# Side-chain replacements in a minibinder for SsrA-binding protein

The starting design is a 66-residue minibinder with two helices, and the modelling cannot place it on its target with confidence. That target is SsrA-binding protein from Chloroflexota, or possibly one domain of it. Every structure and binding outcome here is computed, and none comes from a measurement.

Target sequence: MNEEQDAIKVVSRNRRASHDYHLERTFQAGLVLTGPEIKSIRAHNINLQDGFVQEREGELWLMNVHIKVYEQAGIYGLSDPLRPRKLLLRRKEIAQIITRMRERGYTAIPTMVFLQRGRAKIEIALAKGKKLYDKRADEAKRESERQIRQALKGRDRE

Starting binder sequence: NAELERELREMQDEQRKFGRKFPDAMQHGDLLSDEEYAAAHRRFEAGNAEYRRRMREFQERARRQQ

Each variant is made from the baseline, meaning the best design so far, and compared with it. Replacements are always in the binder.

## R20K

Q: If the binder carries R20K, is its binding predicted to get stronger?

A: No, predicted binding stays about the same. Lysine preserves the positive charge at this helix 1 position. Neither version has a reliable placement, so there are no contacts to compare, and the starting design remains the baseline.

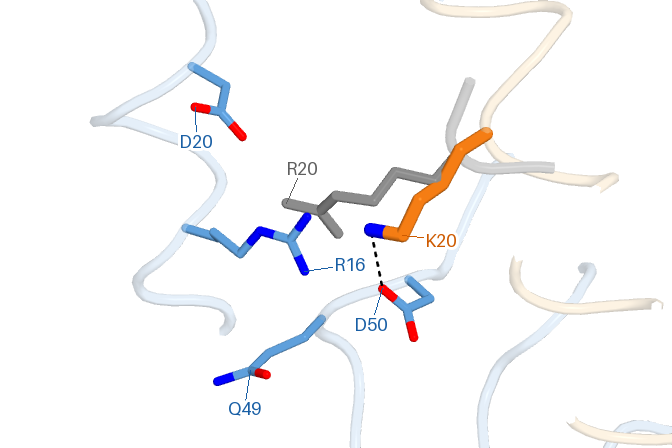
R20K, with the old side chain gray, the new one orange, and target residues R16, D20, Q49 and D50 blue. Each close-up shows one of several predicted models, with close polar atoms joined by dashes; the discussion ignores those that don't recur across predictions.

## Q12V

Q: After Q12V, does the binder hold the target more or less avidly?

A: Far more avidly, the prediction suggests. The previously unsettled binder now has a defined position, with V12 on helix 1 resting against target loop residues P81 and L82. A small hydrophobic side chain probably suits this nonpolar patch better than glutamine, whose amide is costly to bury without hydrogen-bond partners. Q12V joins the baseline.

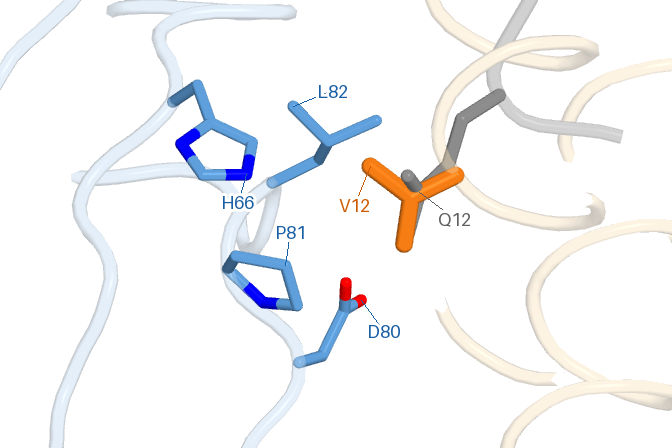
Q12V beside target residues H66, D80, P81 and L82.

## F22Y

Q: Is the F22Y variant a better binder than the baseline?

A: No, they are predicted to be on par. Either ring at this helix 1 position lies against F52 on a target strand, and the added hydroxyl appears to offer little. F22 stays.

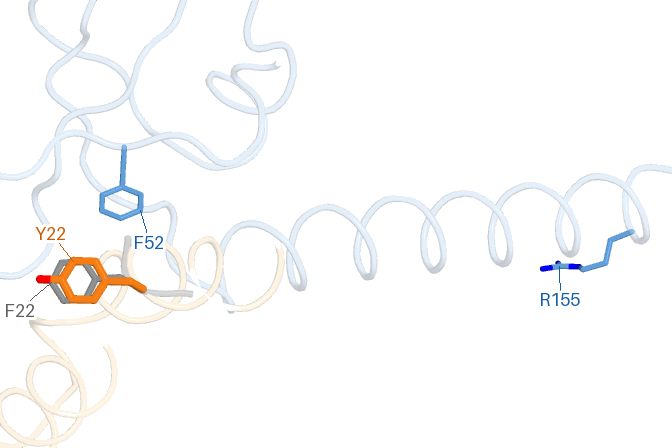
F22Y with target residues F52 and R155.

## Q59I/R63V

Q: Would Q59I/R63V strengthen binding?

A: No, computed binding is about the same. On helix 2, Q59 touches target L78 and hydrogen-bonds to its backbone, whereas I59 only packs against target L78 and S79. V63 meets target Y76, where R63 has no consistent partner, and the binder shifts. New packing may offset the lost bond. Neither replacement is kept.

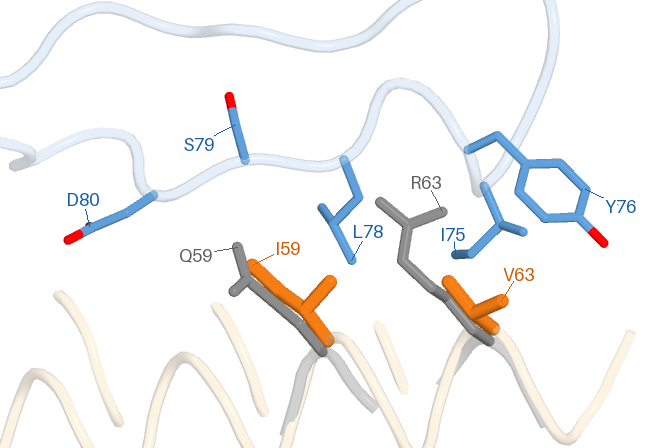
Q59I/R63V near target residues I75, Y76, L78, S79 and D80.

## F44M

Q: With F44M, does the binder bind more or less tightly?

A: Less tightly, according to the prediction. Both side chains reach from helix 2 to target F52, but flexible methionine plausibly fits that ring less well than another aromatic ring does. Elsewhere, hydrogen bonding to target N64 passes from the backbone of binder R16 to binder Q15. The baseline keeps F44.

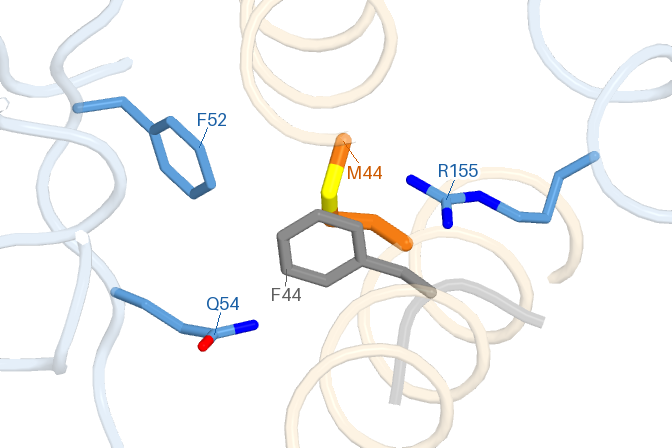
F44M with target residues F52, Q54 and R155.

## P23K

Q: Does the P23K variant outperform the baseline?

A: Yes, it is predicted to be the better binder. Lysine retains proline's contact with target F52 and adds hydrogen bonds to target Y21 and the backbone of target Q49. These bonds may explain the gain, and removing proline may also ease strain in helix 1.

Elsewhere, binder F44 reaches target Q54. Target R16 loses both a like-charge encounter with binder R20 and a salt bridge with binder D24. P23K is carried forward.

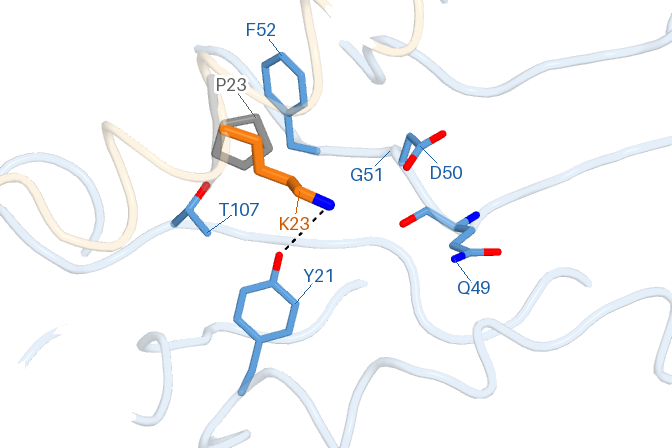
P23K among target residues Y21, Q49, D50, G51, F52 and T107.

## D30E/Q66T

Q: If the binder carries D30E/Q66T, does binding get stronger?

A: No, it is expected to stay about level. D30 on helix 1 sits against target R104, while the longer E30 only grazes target R104 and G105. At the binder's tail, T66 gives up glutamine's packing against target Y76 and its hydrogen bond to that residue's backbone. These contacts seem dispensable, and the baseline is unchanged.

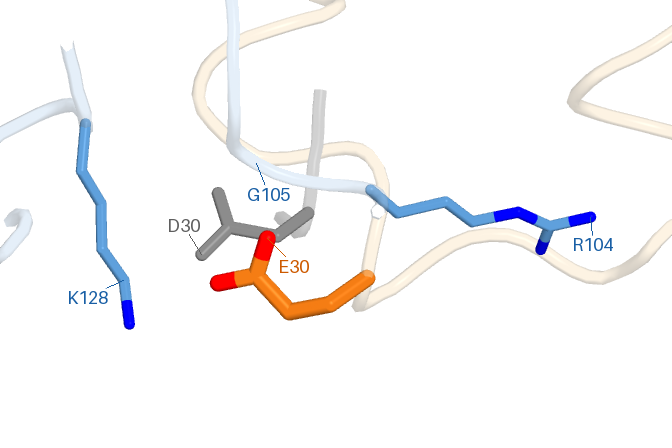
D30E beside target residues R104, G105 and K128.

## D34A

Q: After D34A, is the target bound more or less avidly?

A: Apparently neither; modelled binding looks unchanged. Alanine removes a salt bridge between helix 2 and target R104, while binder R16 gains contact with target D50. The bridge may be worth little, as is common when water competes for the charges. D34 stays.

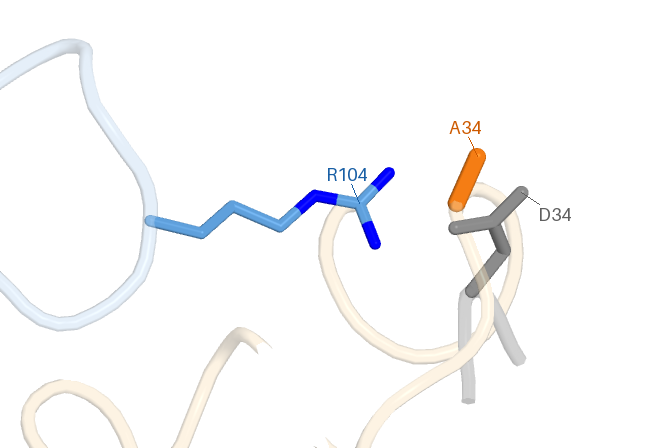
D34A with target residue R104.

## M55N

Q: Is the M55N variant a better binder than the baseline?

A: No, it is predicted to be poorer. Both residues on helix 2 contact target D80, so that contact alone does not explain the drop. Asparagine is shorter, more polar and less favorable in a helix, any of which could matter. Binder Q66 also loses its packing against target Y76, while binder Q27 gains a hydrogen bond to the backbone of target D20. M55 is retained.

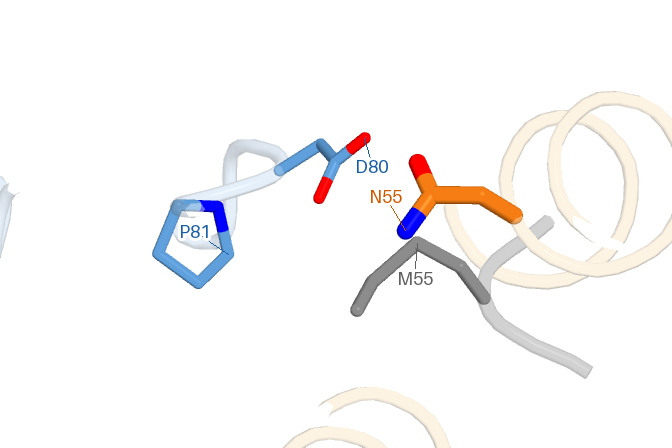
M55N near target residues D80 and P81.

## F22I/Q27F

Q: Would F22I/Q27F make binding stronger?

A: No, predicted binding weakens. On helix 1, I22 loses phenylalanine's contact with target F52. Q27 touches target Y21, T107 and G129 and hydrogen-bonds to the G129 backbone, whereas F27 meets only target Y106 and T107. Either replacement could be responsible, and neither is kept.

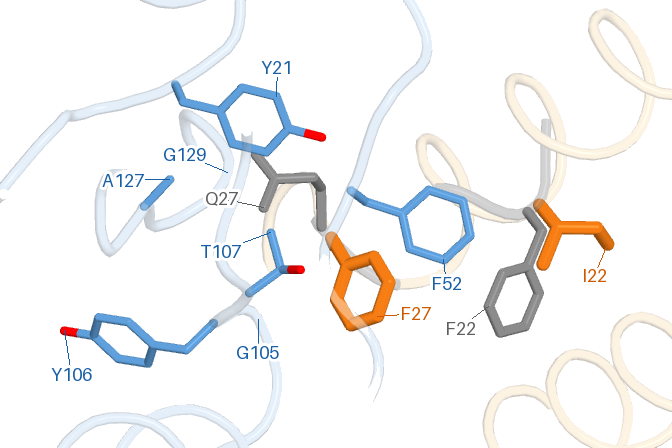
F22I/Q27F with target residues including Y21, F52, Y106, T107 and G129.

## Y51W/Q59M

Q: Does Y51W/Q59M tighten or loosen the binder's hold?

A: Apparently neither, in the prediction. On helix 2, tryptophan reproduces tyrosine's hydrogen bond to target D80 and its packing against target D80 and L82. M59 trades a hydrogen bond to the target L78 backbone for packing against L78 and S79. Added contacts elsewhere, such as binder V12 with target H66, bring no clear benefit, and binder F44 leaves target Q54. The baseline stands.

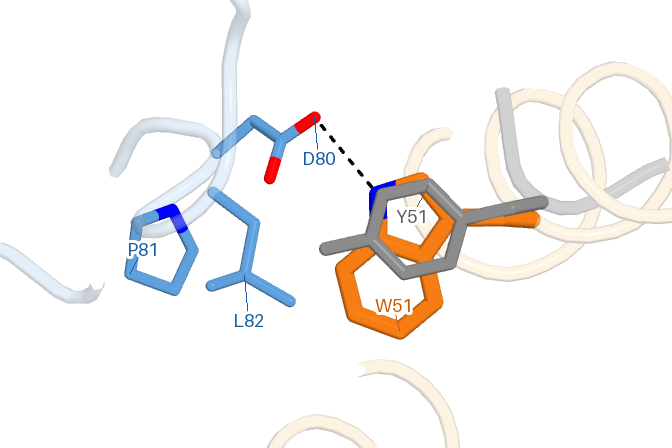
Y51W beside target residues D80, P81 and L82.

## L8F/Q27A

Q: Does the L8F/Q27A variant bind better than the baseline?

A: Yes, it is computed to be the better binder. L8 has no lasting target contact, but the larger F8 reaches target I75, L78 and P81. Farther along helix 1, A27 gives up glutamine's packing against target T107 and G129, still touches target Y21, and forms a backbone-to-backbone hydrogen bond with G129. Binder H28 gains a bond to the target K130 backbone, while binder F44 loses contact with target Q54.

Covering the hydrophobic loop is a plausible explanation, but neither replacement is tested alone. Both enter the baseline.

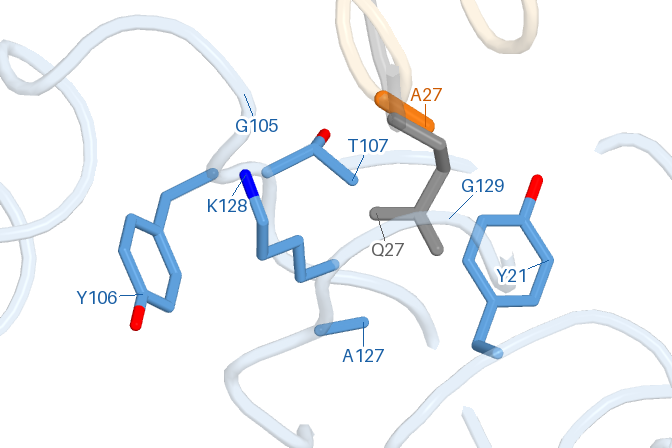
Q27A with target residues including Y21, T107, K128 and G129.

## R16I/M26S

Q: If the binder carries R16I/M26S, does its binding strengthen?

A: No, predicted binding stays about the same. On helix 1, I16 loses arginine's salt bridge to target D50 but still touches it, adds target L82, and keeps its own backbone bond to target N64. Position 26 only skims the target with either side chain. New hydrogen bonds from the binder backbone to target R104 may help compensate. Neither replacement is adopted.

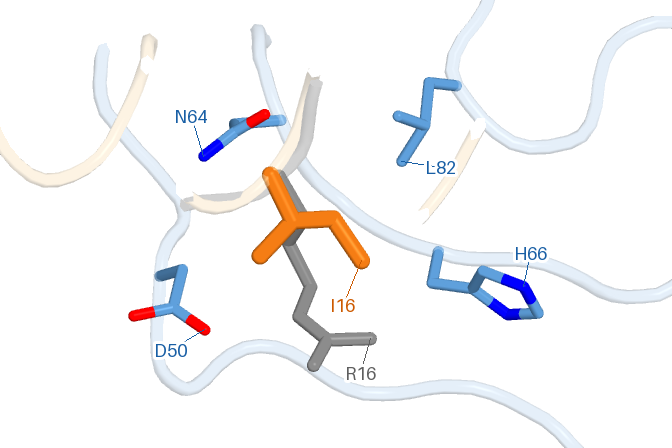
R16I near target residues D50, N64, H66 and L82.

## F8Y/K23Y

Q: After F8Y/K23Y, does the binder bind more or less avidly?

A: Less avidly, the modelling suggests. Y8 keeps target L78 and P81 and hydrogen-bonds to the target S79 backbone, but loses target I75. Y23 preserves lysine's packing against target Y21, D50 and F52, yet lacks its positive charge and its bond to the target Q49 backbone. Binder R20 also approaches the like-charged target R16. The cost cannot be assigned to one replacement, and F8 and K23 stay.

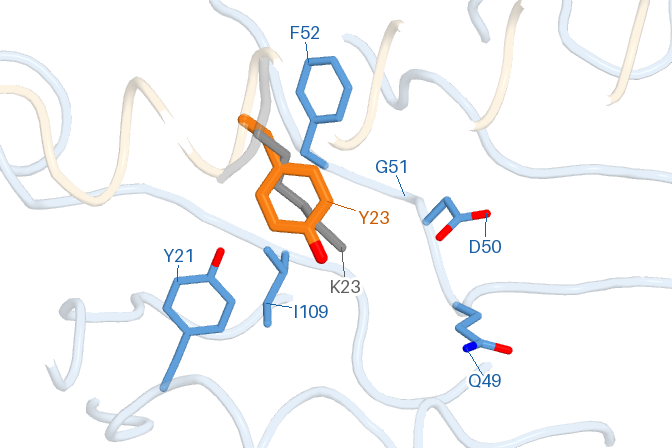
K23Y among target residues Y21, Q49, D50, G51, F52 and I109.

## D24W/R43I

Q: Is the D24W/R43I variant an improvement on the baseline?

A: No, their predicted binding is comparable. D24 on helix 1 just brushes target Y21, and R43 on helix 2 has no regular partner. W24 reaches target S144, while I43 meets target L152 and R155. Binder E45 also gains a salt bridge with target R56. The contacts do not reveal why these additions fail to help, and the variant is set aside.

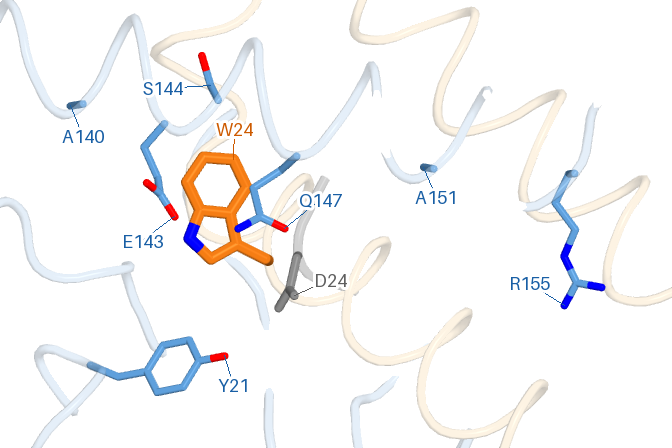
D24W with target residues including Y21, E143, S144 and Q147.

## E45L

Q: Would E45L give stronger binding?

A: No, it is expected to remain about the same. Glutamate on helix 2 scarcely reaches target Q54, and leucine makes no persistent contact, so this position seems peripheral. E45 stays.

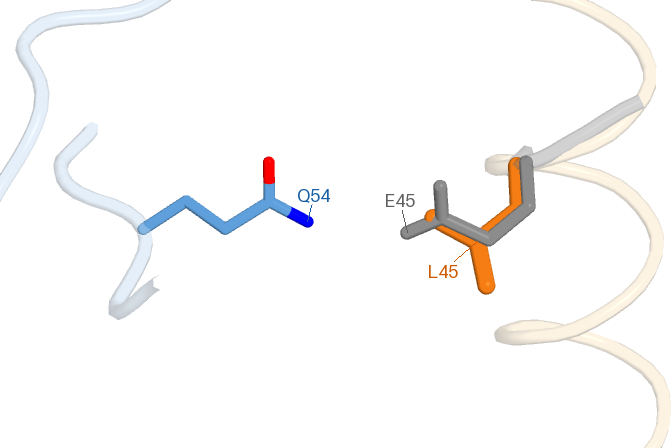
E45L with target residue Q54.

## A27L

Q: With A27L, is the target held more or less tightly?

A: Seemingly neither; computed binding looks unchanged. Leucine keeps alanine's contact with target Y21 and its backbone bond with target G129, and adds packing against target T107, A127 and K128. The site appears to have room for a larger aliphatic side chain without rewarding it. A27 remains.

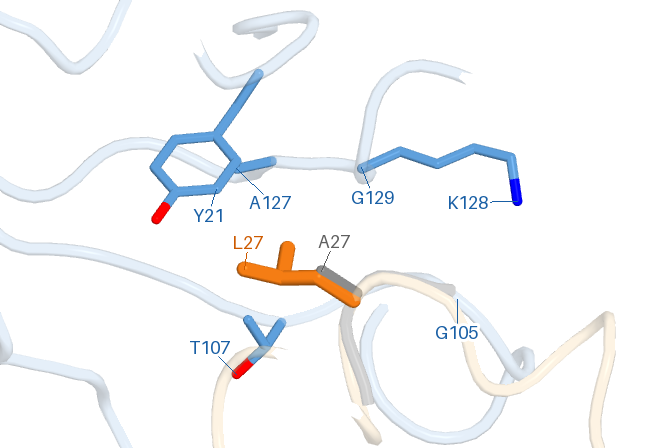
A27L among target residues Y21, G105, T107, A127, K128 and G129.

## Q66M

Q: Is the Q66M variant a better binder than the baseline?

A: No, the prediction puts them on par. Glutamine and methionine both lie against target Y76, and a chain end may be too mobile for the difference to matter. Q66 is retained.

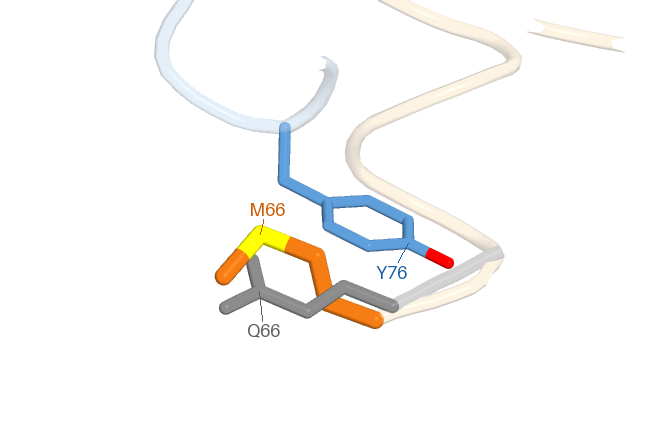
Q66M beside target residue Y76.

## What the target wants from a binder

The best design of the series carries L8F/Q12V/P23K/Q27A. It is predicted to bind far better than the starting design, and its interface is modelled with confidence.

Final binder sequence: NAELEREFREMVDEQRKFGRKFKDAMAHGDLLSDEEYAAAHRRFEAGNAEYRRRMREFQERARRQQ

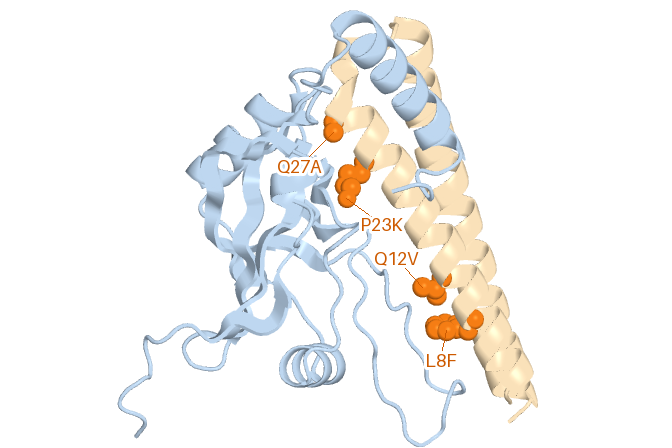
The whole final complex, with the target pale blue, the binder pale orange, and side chains that differ from the start as orange spheres.

The predictions favor hydrophobic side chains against the target loop containing I75, L78, P81 and L82. Valine at binder position 12 has the clearest support. Phenylalanine at 8 covers more of this patch, although its benefit is seen only together with Q27A. Beside target D80, methionine at binder position 55 is preferred to asparagine, while position 51 keeps its hydrogen bond as either tyrosine or tryptophan.

Around target F52, the predictions favor aromatic rings in the binder: phenylalanine at 44, and probably phenylalanine or tyrosine at 22. At binder position 23 they favor lysine, which combines packing with hydrogen bonding, over proline. Position 27 accepts alanine or leucine, both of which allow backbone pairing with target G129.

The replacements to avoid, on this evidence, are F44M, M55N and the pairs F22I/Q27F and F8Y/K23Y, along with a return to glutamine at 12. The salt bridges from binder positions 16 and 34 each appear expendable, and extra packing from positions 24, 43, 59 and 63 brings no predicted gain in the combinations tried.